# Binder variants against a GIY-YIG nuclease family protein

The target is a GIY-YIG nuclease family protein from Chloroflexota.

Target sequence: MSVFTPAHLGKWEALYKRLLEGESLPLTEDGVWMLGRKTGIIAVTHDGEPIYIEATRDIGKTVGEYINGGANCDFRTKVATVEFGASPRNANERSRKGPLADRINRMLPQYRFTAVPATDALAERLAGAFTIVADPRLNGPTAHANAVIDALPR

Starting binder sequence: MTEEQRRLDREVERLFRRLQRAMRSGDAEGSARYAYRLIKVLNEEPRVQKRLERENPALRREARR

Predicted structure:
């Protein structure tokens, strides 16, 4: 199989479409207020294109971290490296505070998100498969990790 | 929980770990293969479908159409 499509998801295709093509919310504090504290899957889109998918135990808290920053927010780190070309060595720190964080914050209104509830284990497994189908540009750290190389020999 | 359910759970976990490894290593073909296998198992597991429908009631209505 050289191409993995939504049709290959079988009965999970409906959930995929709800997540990636359904009613989205702005990636802002107003969008966060509409969320419960549920386990599930988050997808972020830009101009209708999926750019990031993540499983989480707390949807509201995780989206809040996208907006406001957190100690180890992968989404903001990936926006820093992939969208703005920041060095991976300090992208996480620069994504939290300072001029790069300010640029990220100004980009956020162009993003939208959706979330679907799912149990911990189901969320992780489905998010993995959905990521392969959607190939969101911020979830592709392996190609960038290989290019940037702080990758350890195995 | 039955022995068959435990076996399926272990198979799902094994496939997921292999999917994660393939994704981390940039193995696009492996990633697609393991994601496909994982999804096939998840499609056949009634406990997973029941949990999903419980948490997403709208999907239950759509699935019956």
């Amino acid at each position: 199989m050289s191409v993995f499509t939504p049709a290959h998801l079988g009965k999970w295709e409906a959930l995929y479409k709800r997540l990636l093509e359904g009613e989205s919310l702005p990636l802002t504090e107003d969008g966060v207020w509409m969320l419960g504290r549920k386990t599930g899957i988050i997808a972020v889109t830009h101009d209708g294109e999926p750019i990031y998918i993540e499983a989480t135990r707390d949807i509201g808290k995780t989206v809040g971290e996208y907006i406001n920053g957190g100690a180890n927010c992968d989404f903001r780190t990936k926006v820093a490296t992939v969208e703005f070309g920041a060095s991976p060595r300090n992208a996480n720190e620069r994504s939290r505070k300072g001029p790069l964080a300010d640029r990220i914050n100004r980009m956020l209104p162009q993003y939208r998100f959706t979330a679907v509830p799912a149990t911990d284990a189901l969320a992780e497994r489905l998010a993995g498969a959905f990521t392969i189908v959607a190939d969101p540009r911020l979830n592709g750290p392996t190609a960038h990790a290989n290019a940037v190389i702080d990758a350890l020999p195995r | 929980m039955t022995e068959e359910q435990r076996r399926l759970d272990r198979e799902v976990e094994r496939l997921f770990r292999r999917l994660q490894r393939a994704m981390r290593s940039g193995d696009a073909e492996g990633s697609a293969r393991y994601a496909y296998r994982l999804i096939k198992v998840l499609n056949e597991e009634p406990r997973v479908q029941k949990r999903l429908e419980r948490e997403n009631p709208a999907l239950r209505r759509e699935a019956r159409r």

However plausible, the structures and binding effects given here are computed predictions, not measurements.

## Candidate 1

Q: Is binding preserved on changing the binder's alanine 32 to isoleucine?

A: Preserved and improved, the prediction says. In helix 2, Ala32 only grazes target Phe4 and Ile132. The larger isoleucine rests against both and reaches target Val148, probably burying more nonpolar surface. Binder Leu42 also gains a backbone hydrogen bond to target Trp12, while binder Ile39 leaves target Ala129. The replacement is kept.

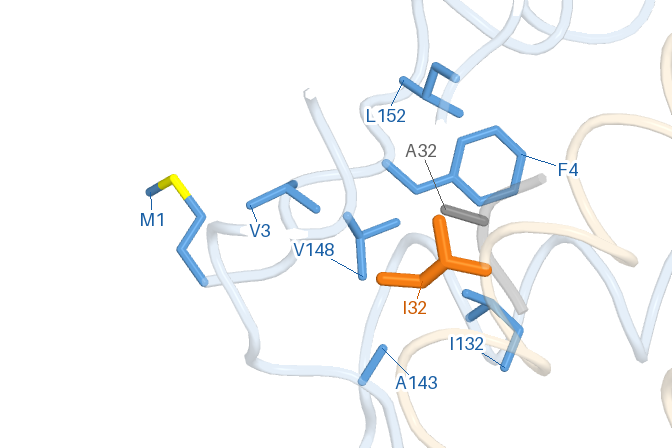
Alanine 32 to isoleucine, with the old side chain gray, the new one orange, and target residues including Phe4, Ile132 and Val148 blue. Each close-up shows one of several predicted models, with close polar atoms joined by dashes; the discussion ignores those that don't recur across predictions.

## Candidate 2

Q: Would changing proline 46 to alanine and lysine 50 to glutamate make a stronger or a weaker binder?

A: Stronger, as modelled. Neither helix 2 position has a steady target contact beforehand. Now Ala46 brushes target Lys11 and Trp12, and Glu50 forms a salt bridge with that lysine. The binder shifts, its Leu42 losing contact with target Trp12 and its Asn43 losing a backbone hydrogen bond to target Lys11. Removing proline may steady the helix, but this pair alone cannot assign credit. Both replacements are kept.

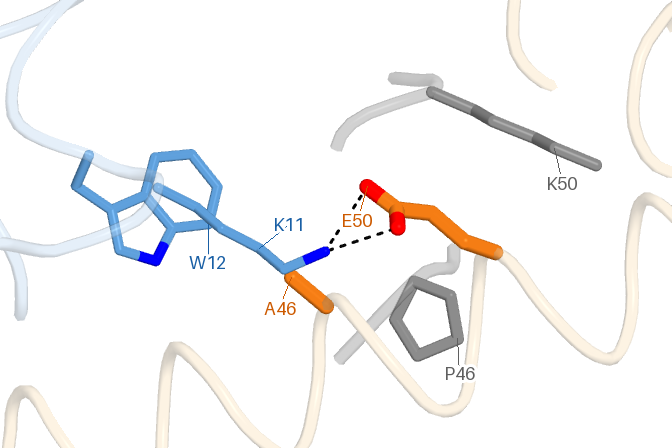
Proline 46 to alanine and lysine 50 to glutamate, beside target Lys11 and Trp12.

## Candidate 3

Q: Which tag fits leucine 19 to alanine: better, worse or tie?

A: Worse, by a large predicted margin. Leu19 in helix 1 lies against target Gly128 and Ile132, and with alanine the binder cannot be placed reliably. A methyl group is probably too short to cover this patch. Leucine stays.

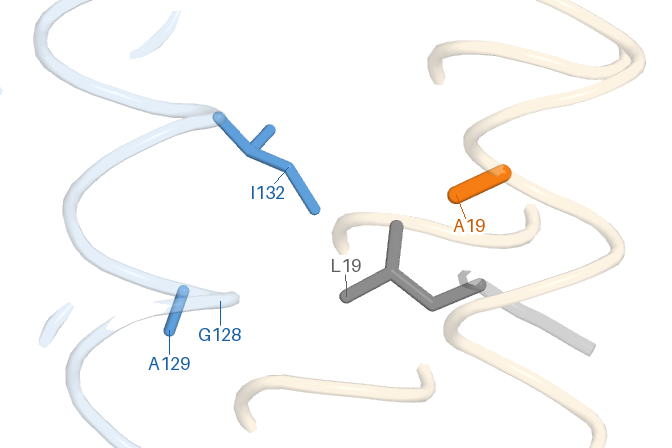
Leucine 19 to alanine, near target Gly128, Ala129 and Ile132.

## Candidate 4

Q: Would glutamate 50 to alanine be a step backward?

A: No, predicted binding stands still. The salt bridge from helix 2 to target Lys11 disappears at no evident cost, suggesting that it does not explain candidate 2's gain. The best design so far retains Glu50.

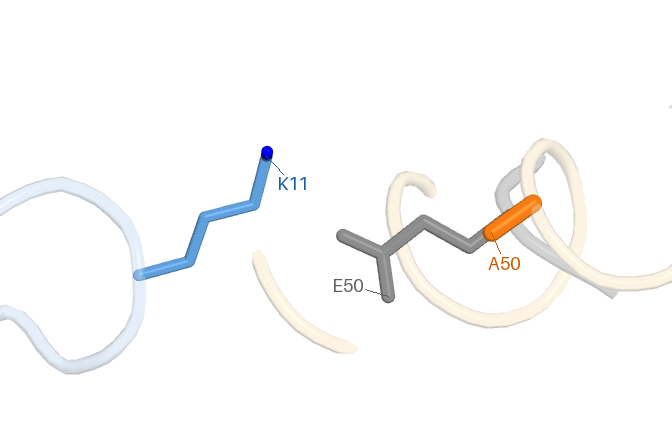
Glutamate 50 to alanine, beside target Lys11.

## Candidate 5

Q: Is binding preserved with glutamate 13 to aspartate and arginine 47 to glutamine?

A: Yes, it is predicted to be essentially preserved. In helix 1, the shorter Asp13 keeps the negative charge and the salt bridge to target Arg125. In helix 2, Gln47 only skims target Lys11, where arginine makes fuller contact. Neither replacement is kept.

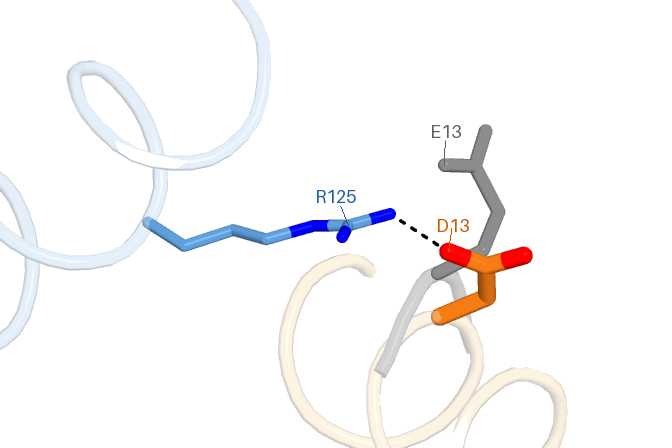
Glutamate 13 to aspartate, beside target Arg125.

## Candidate 6

Q: Would phenylalanine 16 to tyrosine give stronger or weaker binding?

A: Neither; the computed result seems equivalent. Either ring on helix 1 lies against target Glu124 and Arg125, and the added hydroxyl brings no apparent benefit. Phe16 stays.

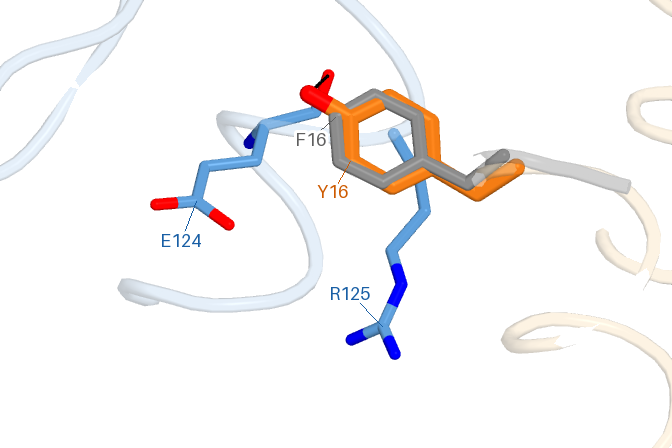
Phenylalanine 16 to tyrosine, with target Glu124 and Arg125.

## Candidate 7

Q: Is leucine 42 to asparagine better, worse or a tie?

A: Far worse in the prediction. Leu42 in helix 2 leans on target Arg125, whereas the variant has no dependable bound arrangement. A small polar amide may be a poor substitute for leucine's nonpolar bulk. The replacement is dropped.

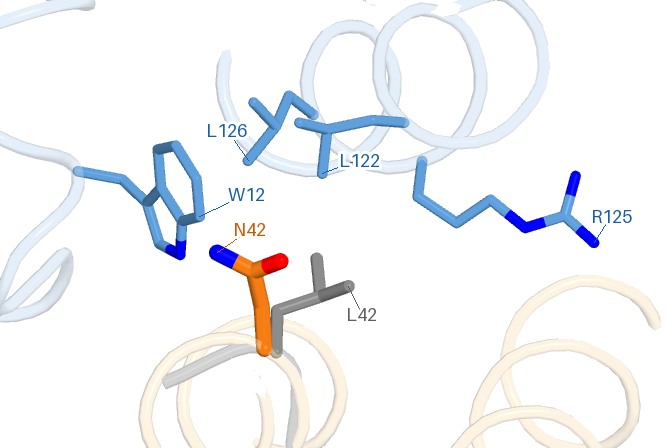
Leucine 42 to asparagine, overlaid on the earlier pose among target Trp12, Leu122, Arg125 and Leu126.

## Candidate 8

Q: Would alanine 28 to leucine with leucine 38 to tyrosine set this binder back?

A: Yes, expected binding worsens greatly. In helix 2, Ala28 meets target Ala143 and Leu38 meets target Arg125. Either larger side chain could crowd the interface, but the variant's placement is too uncertain to tell. Both replacements are dropped.

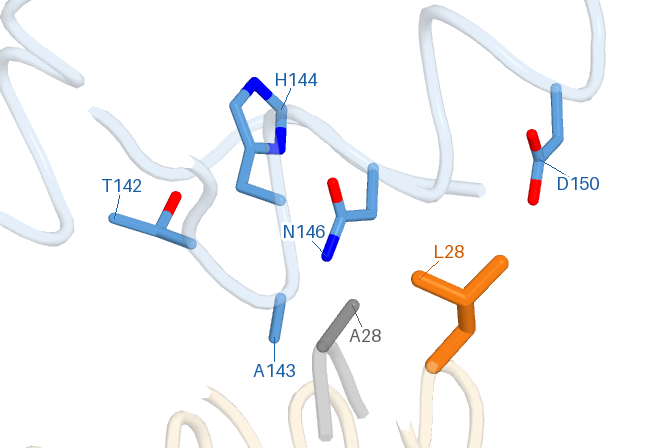
Alanine 28 to leucine, near target Thr142, Ala143 and His144.

## Candidate 9

Q: Does binding hold up with methionine 23 to leucine and tyrosine 36 to lysine?

A: No, predicted binding is sharply reduced. Met23 in helix 1 nestles against target Thr131 and Ile132, while leucine scarcely reaches target Ile132 and Pro141. Tyr36 in helix 2 contacts target Phe4 and His8, and lysine retains only Phe4. Losing either methionine's reach or tyrosine's flat ring could be responsible. Neither replacement is kept.

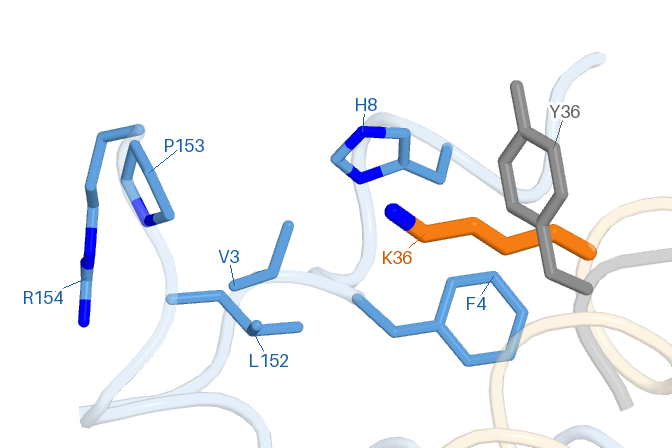
Tyrosine 36 to lysine, near target Phe4 and His8.

## Candidate 10

Q: Would glutamate 13 to aspartate alone make the binder stronger or weaker?

A: Neither; it is modelled as equivalent. As in candidate 5, both acids pair with target Arg125 from helix 1, so their difference in length seems unimportant. Glu13 stays.

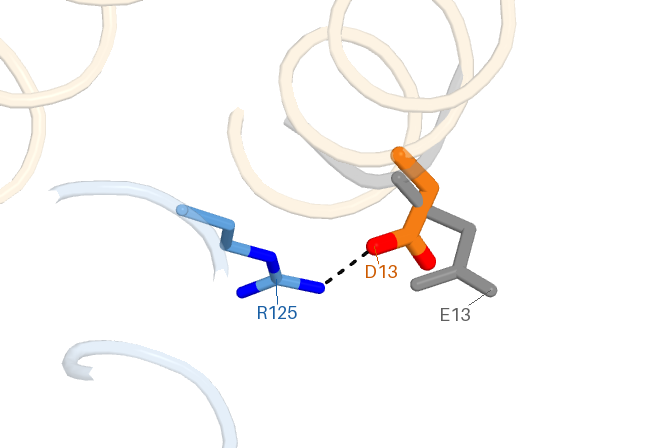
Glutamate 13 to aspartate, with target Arg125.

## Candidate 11

Q: Which tag suits arginine 33 to methionine plus asparagine 43 to methionine: better, worse or tie?

A: Worse, with a large predicted loss and no trustworthy pose. Both positions sit in helix 2. Arg33 has no lasting target contact, but Asn43 hydrogen bonds to the backbone of target Lys11 and Leu9 and touches target Gly10. Methionine's side chain cannot reproduce those bonds, a plausible cause that the pair does not isolate. Both replacements are dropped.

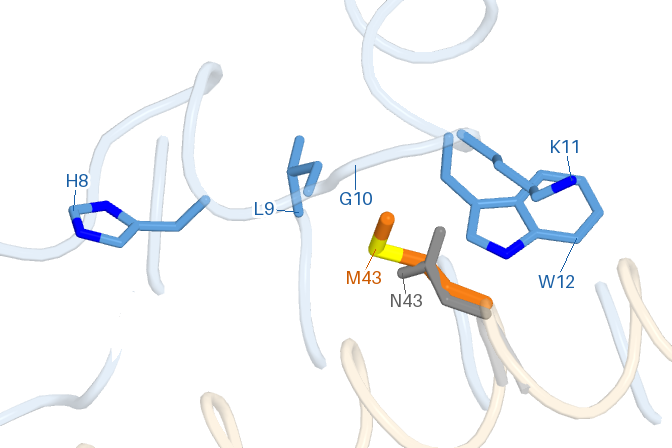
Asparagine 43 to methionine, overlaid on the earlier pose beside target Leu9, Gly10 and Lys11.

## Candidate 12

Q: Would leucine 19 to phenylalanine with isoleucine 39 to leucine be a step backward?

A: Yes, a long one in predicted binding. Leu19 in helix 1 covers target Gly128 and Ile132, and Ile39 in helix 2 fits against target Phe4, Leu9 and Trp12. The variant cannot be positioned with confidence. Both new residues are hydrophobic, so shape probably matters at one site or both. Neither is kept.

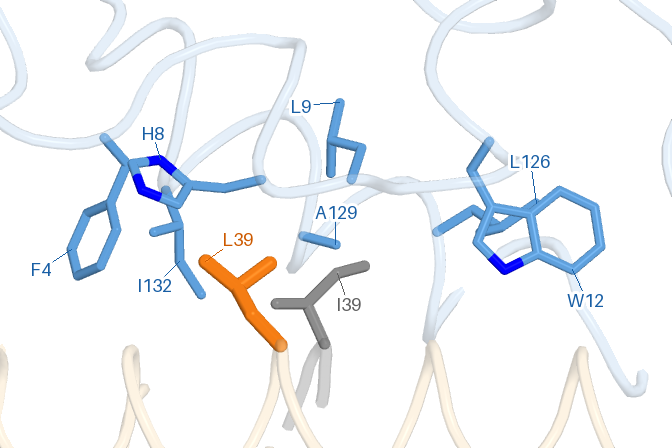
Isoleucine 39 to leucine, among target Phe4, Leu9 and Trp12.

## Candidate 13

Q: Is binding preserved with leucine 42 to tyrosine?

A: No, it is expected to fall steeply. Leucine's contact from helix 2 to target Arg125 gives way to an unreliable pose. Taken with asparagine's result, this suggests that the site needs a nonpolar side chain of moderate size. Leu42 stays.

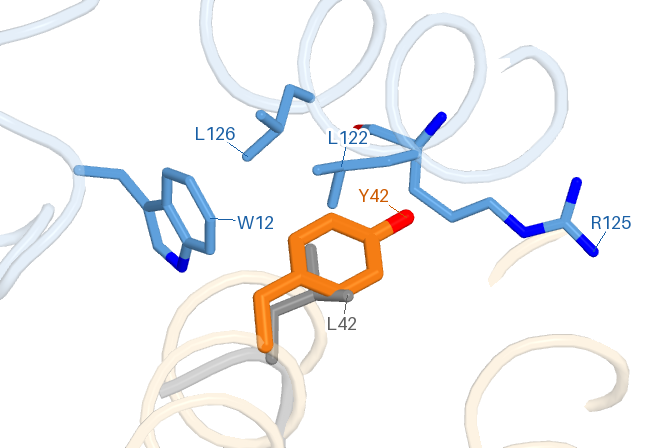
Leucine 42 to tyrosine, overlaid on the earlier pose among target Trp12, Leu122, Arg125 and Leu126.

## Candidate 14

Q: Would isoleucine 32 to valine with glutamate 50 to asparagine strengthen or weaken binding?

A: Neither; the predictions are about level. In the best design so far, binder Ile32 touches target Ala143, while valine meets target Ile132. Farther along helix 2, Asn50 trades the salt bridge with target Lys11 for a glancing contact, again suggesting that the bridge is dispensable. Neither replacement is kept.

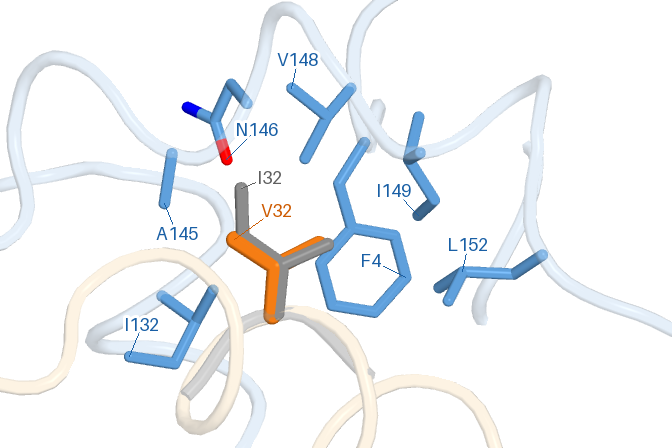
Isoleucine 32 to valine, near target Phe4, Ile132 and Val148.

## Candidate 15

Q: Is valine 12 to alanine better, worse or a tie?

A: Better, as computed. This helix 1 position contacts target Arg125 either way, but binder Leu42 regains its backbone hydrogen bond to target Trp12 and adds packing against target Leu122 and Leu126. The smaller side chain may let the binder settle more snugly. Ala12 joins the best design so far.

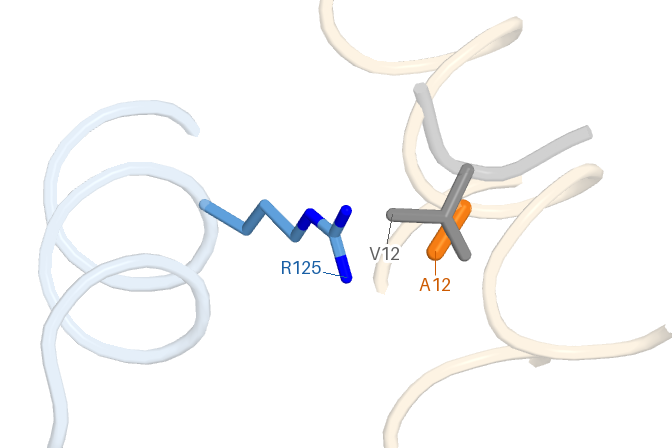
Valine 12 to alanine, beside target Arg125.

## Candidate 16

Q: Would phenylalanine 16 to threonine with asparagine 43 to isoleucine be a setback?

A: Yes, modelled binding worsens greatly. Thr16 in helix 1 still meets target Glu124 and Arg125, though without a broad ring. Ile43 in helix 2 touches target Trp12 but forfeits the hydrogen bonds to the backbone of target Leu9 and Lys11. Binder Ile39 swaps target Trp12 for Ala129, and binder Leu42 loses its bond to target Trp12 and its contact with target Leu122. Either replacement could be to blame, and both are dropped.

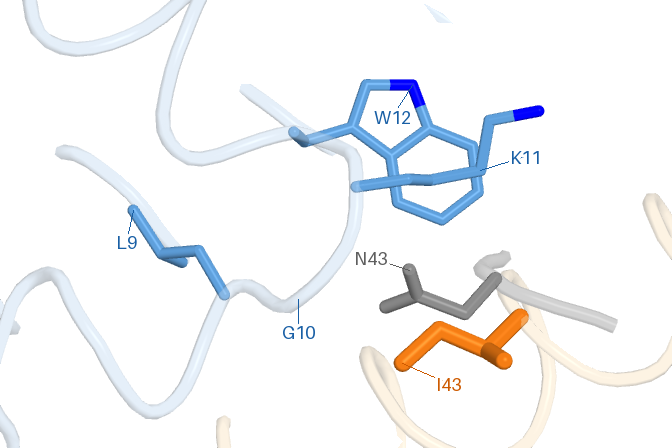
Asparagine 43 to isoleucine, near target Leu9, Gly10, Lys11 and Trp12.

## Candidate 17

Q: Is binding preserved with arginine 64 to alanine?

A: Yes, essentially, according to the prediction. Neither side chain at this helix 3 position steadily engages the target, which probably explains the tie. Arg64 stays.

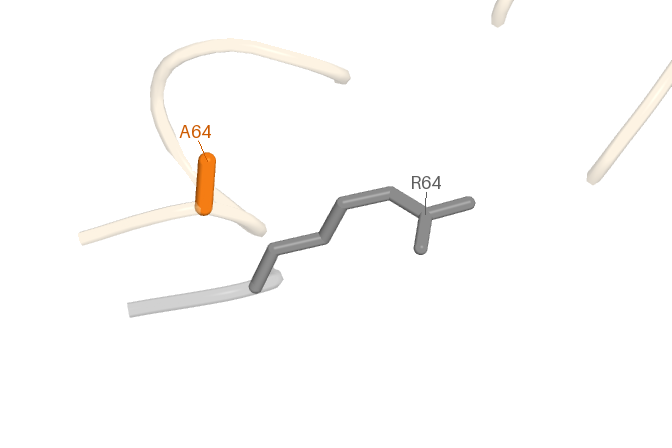
Arginine 64 to alanine, with no target residue close enough to draw.

## Candidate 18

Q: Would glutamate 45 to aspartate give a stronger or a weaker binder?

A: Neither; expected binding is much the same. Glu45 in helix 2 only brushes target Arg125, so little seems lost when the shorter aspartate makes no steady contact. Glu45 stays.

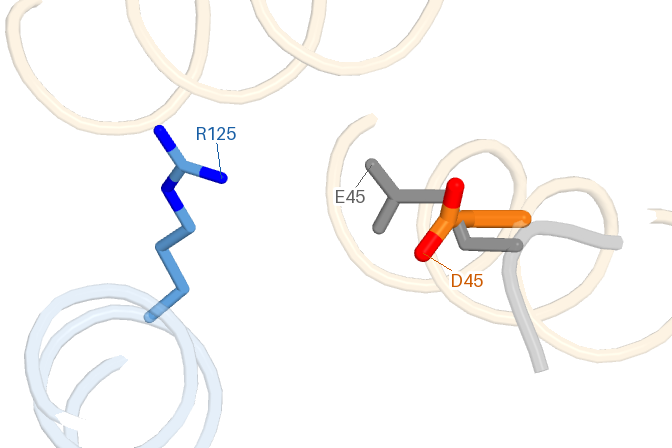
Glutamate 45 to aspartate, near target Arg125.

## Candidate 19

Q: Which tag fits isoleucine 32 to leucine: better, worse or tie?

A: A predicted tie. In the best design so far, this helix 2 isoleucine rests on target Met1, whereas leucine rests on target Ile132. The shifting partners suggest an accommodating nonpolar site. Isoleucine stays.

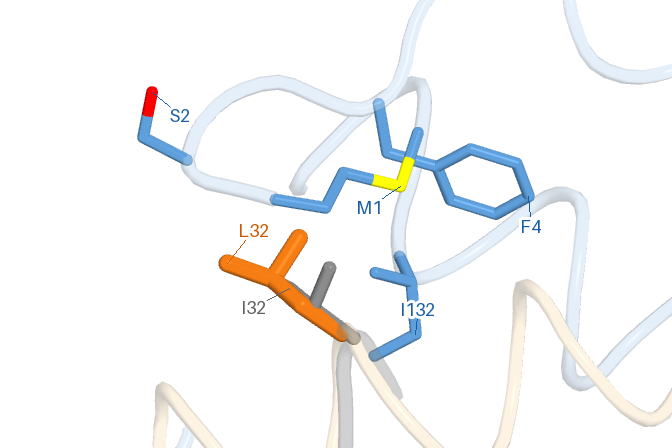
Isoleucine 32 to leucine, near target Met1, Phe4 and Ile132.

## The best design overall

Candidate 15 is the best design, with a confidently modelled interface and far better predicted binding than the start. It carries alanine 32 to isoleucine, proline 46 to alanine, lysine 50 to glutamate and valine 12 to alanine.

Final sequence: MTEEQRRLDREAERLFRRLQRAMRSGDAEGSIRYAYRLIKVLNEEARVQERLERENPALRREARR

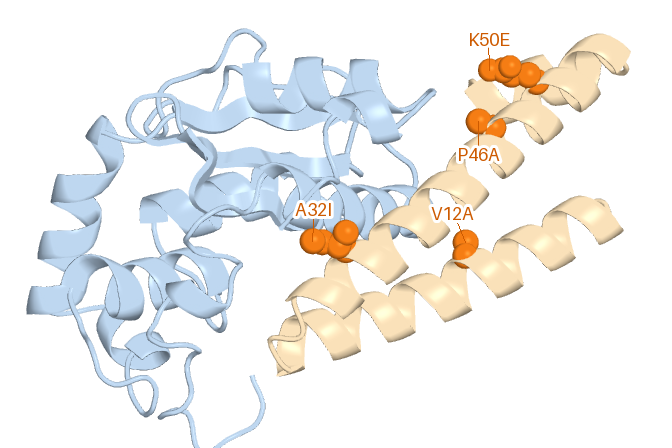
The whole final complex, with the target pale blue, the binder pale orange and side chains that differ from the start as orange spheres.

## What this target wants from a binder

The predictions favor well-fitted nonpolar side chains on binder helices 1 and 2. The clearest cases are Leu19, against target Gly128 and Ile132, and Leu42, against target Leu122, Arg125 and Leu126. They also favor a small residue at binder position 12 and an aliphatic one larger than alanine at 32. Ala46 and Glu50 help as a pair, although the salt bridge appears optional. Near target Arg125, either acid serves at binder position 13, and phenylalanine or tyrosine at 16.

Paired replacements give less certain support for keeping the binder's Asn43, whose amide bonds to the target backbone, and the packing residues Met23, Tyr36 and Ile39. The predictions argue against shrinking Leu19, making position 42 polar or bulky, and enlarging positions 28 and 38 together.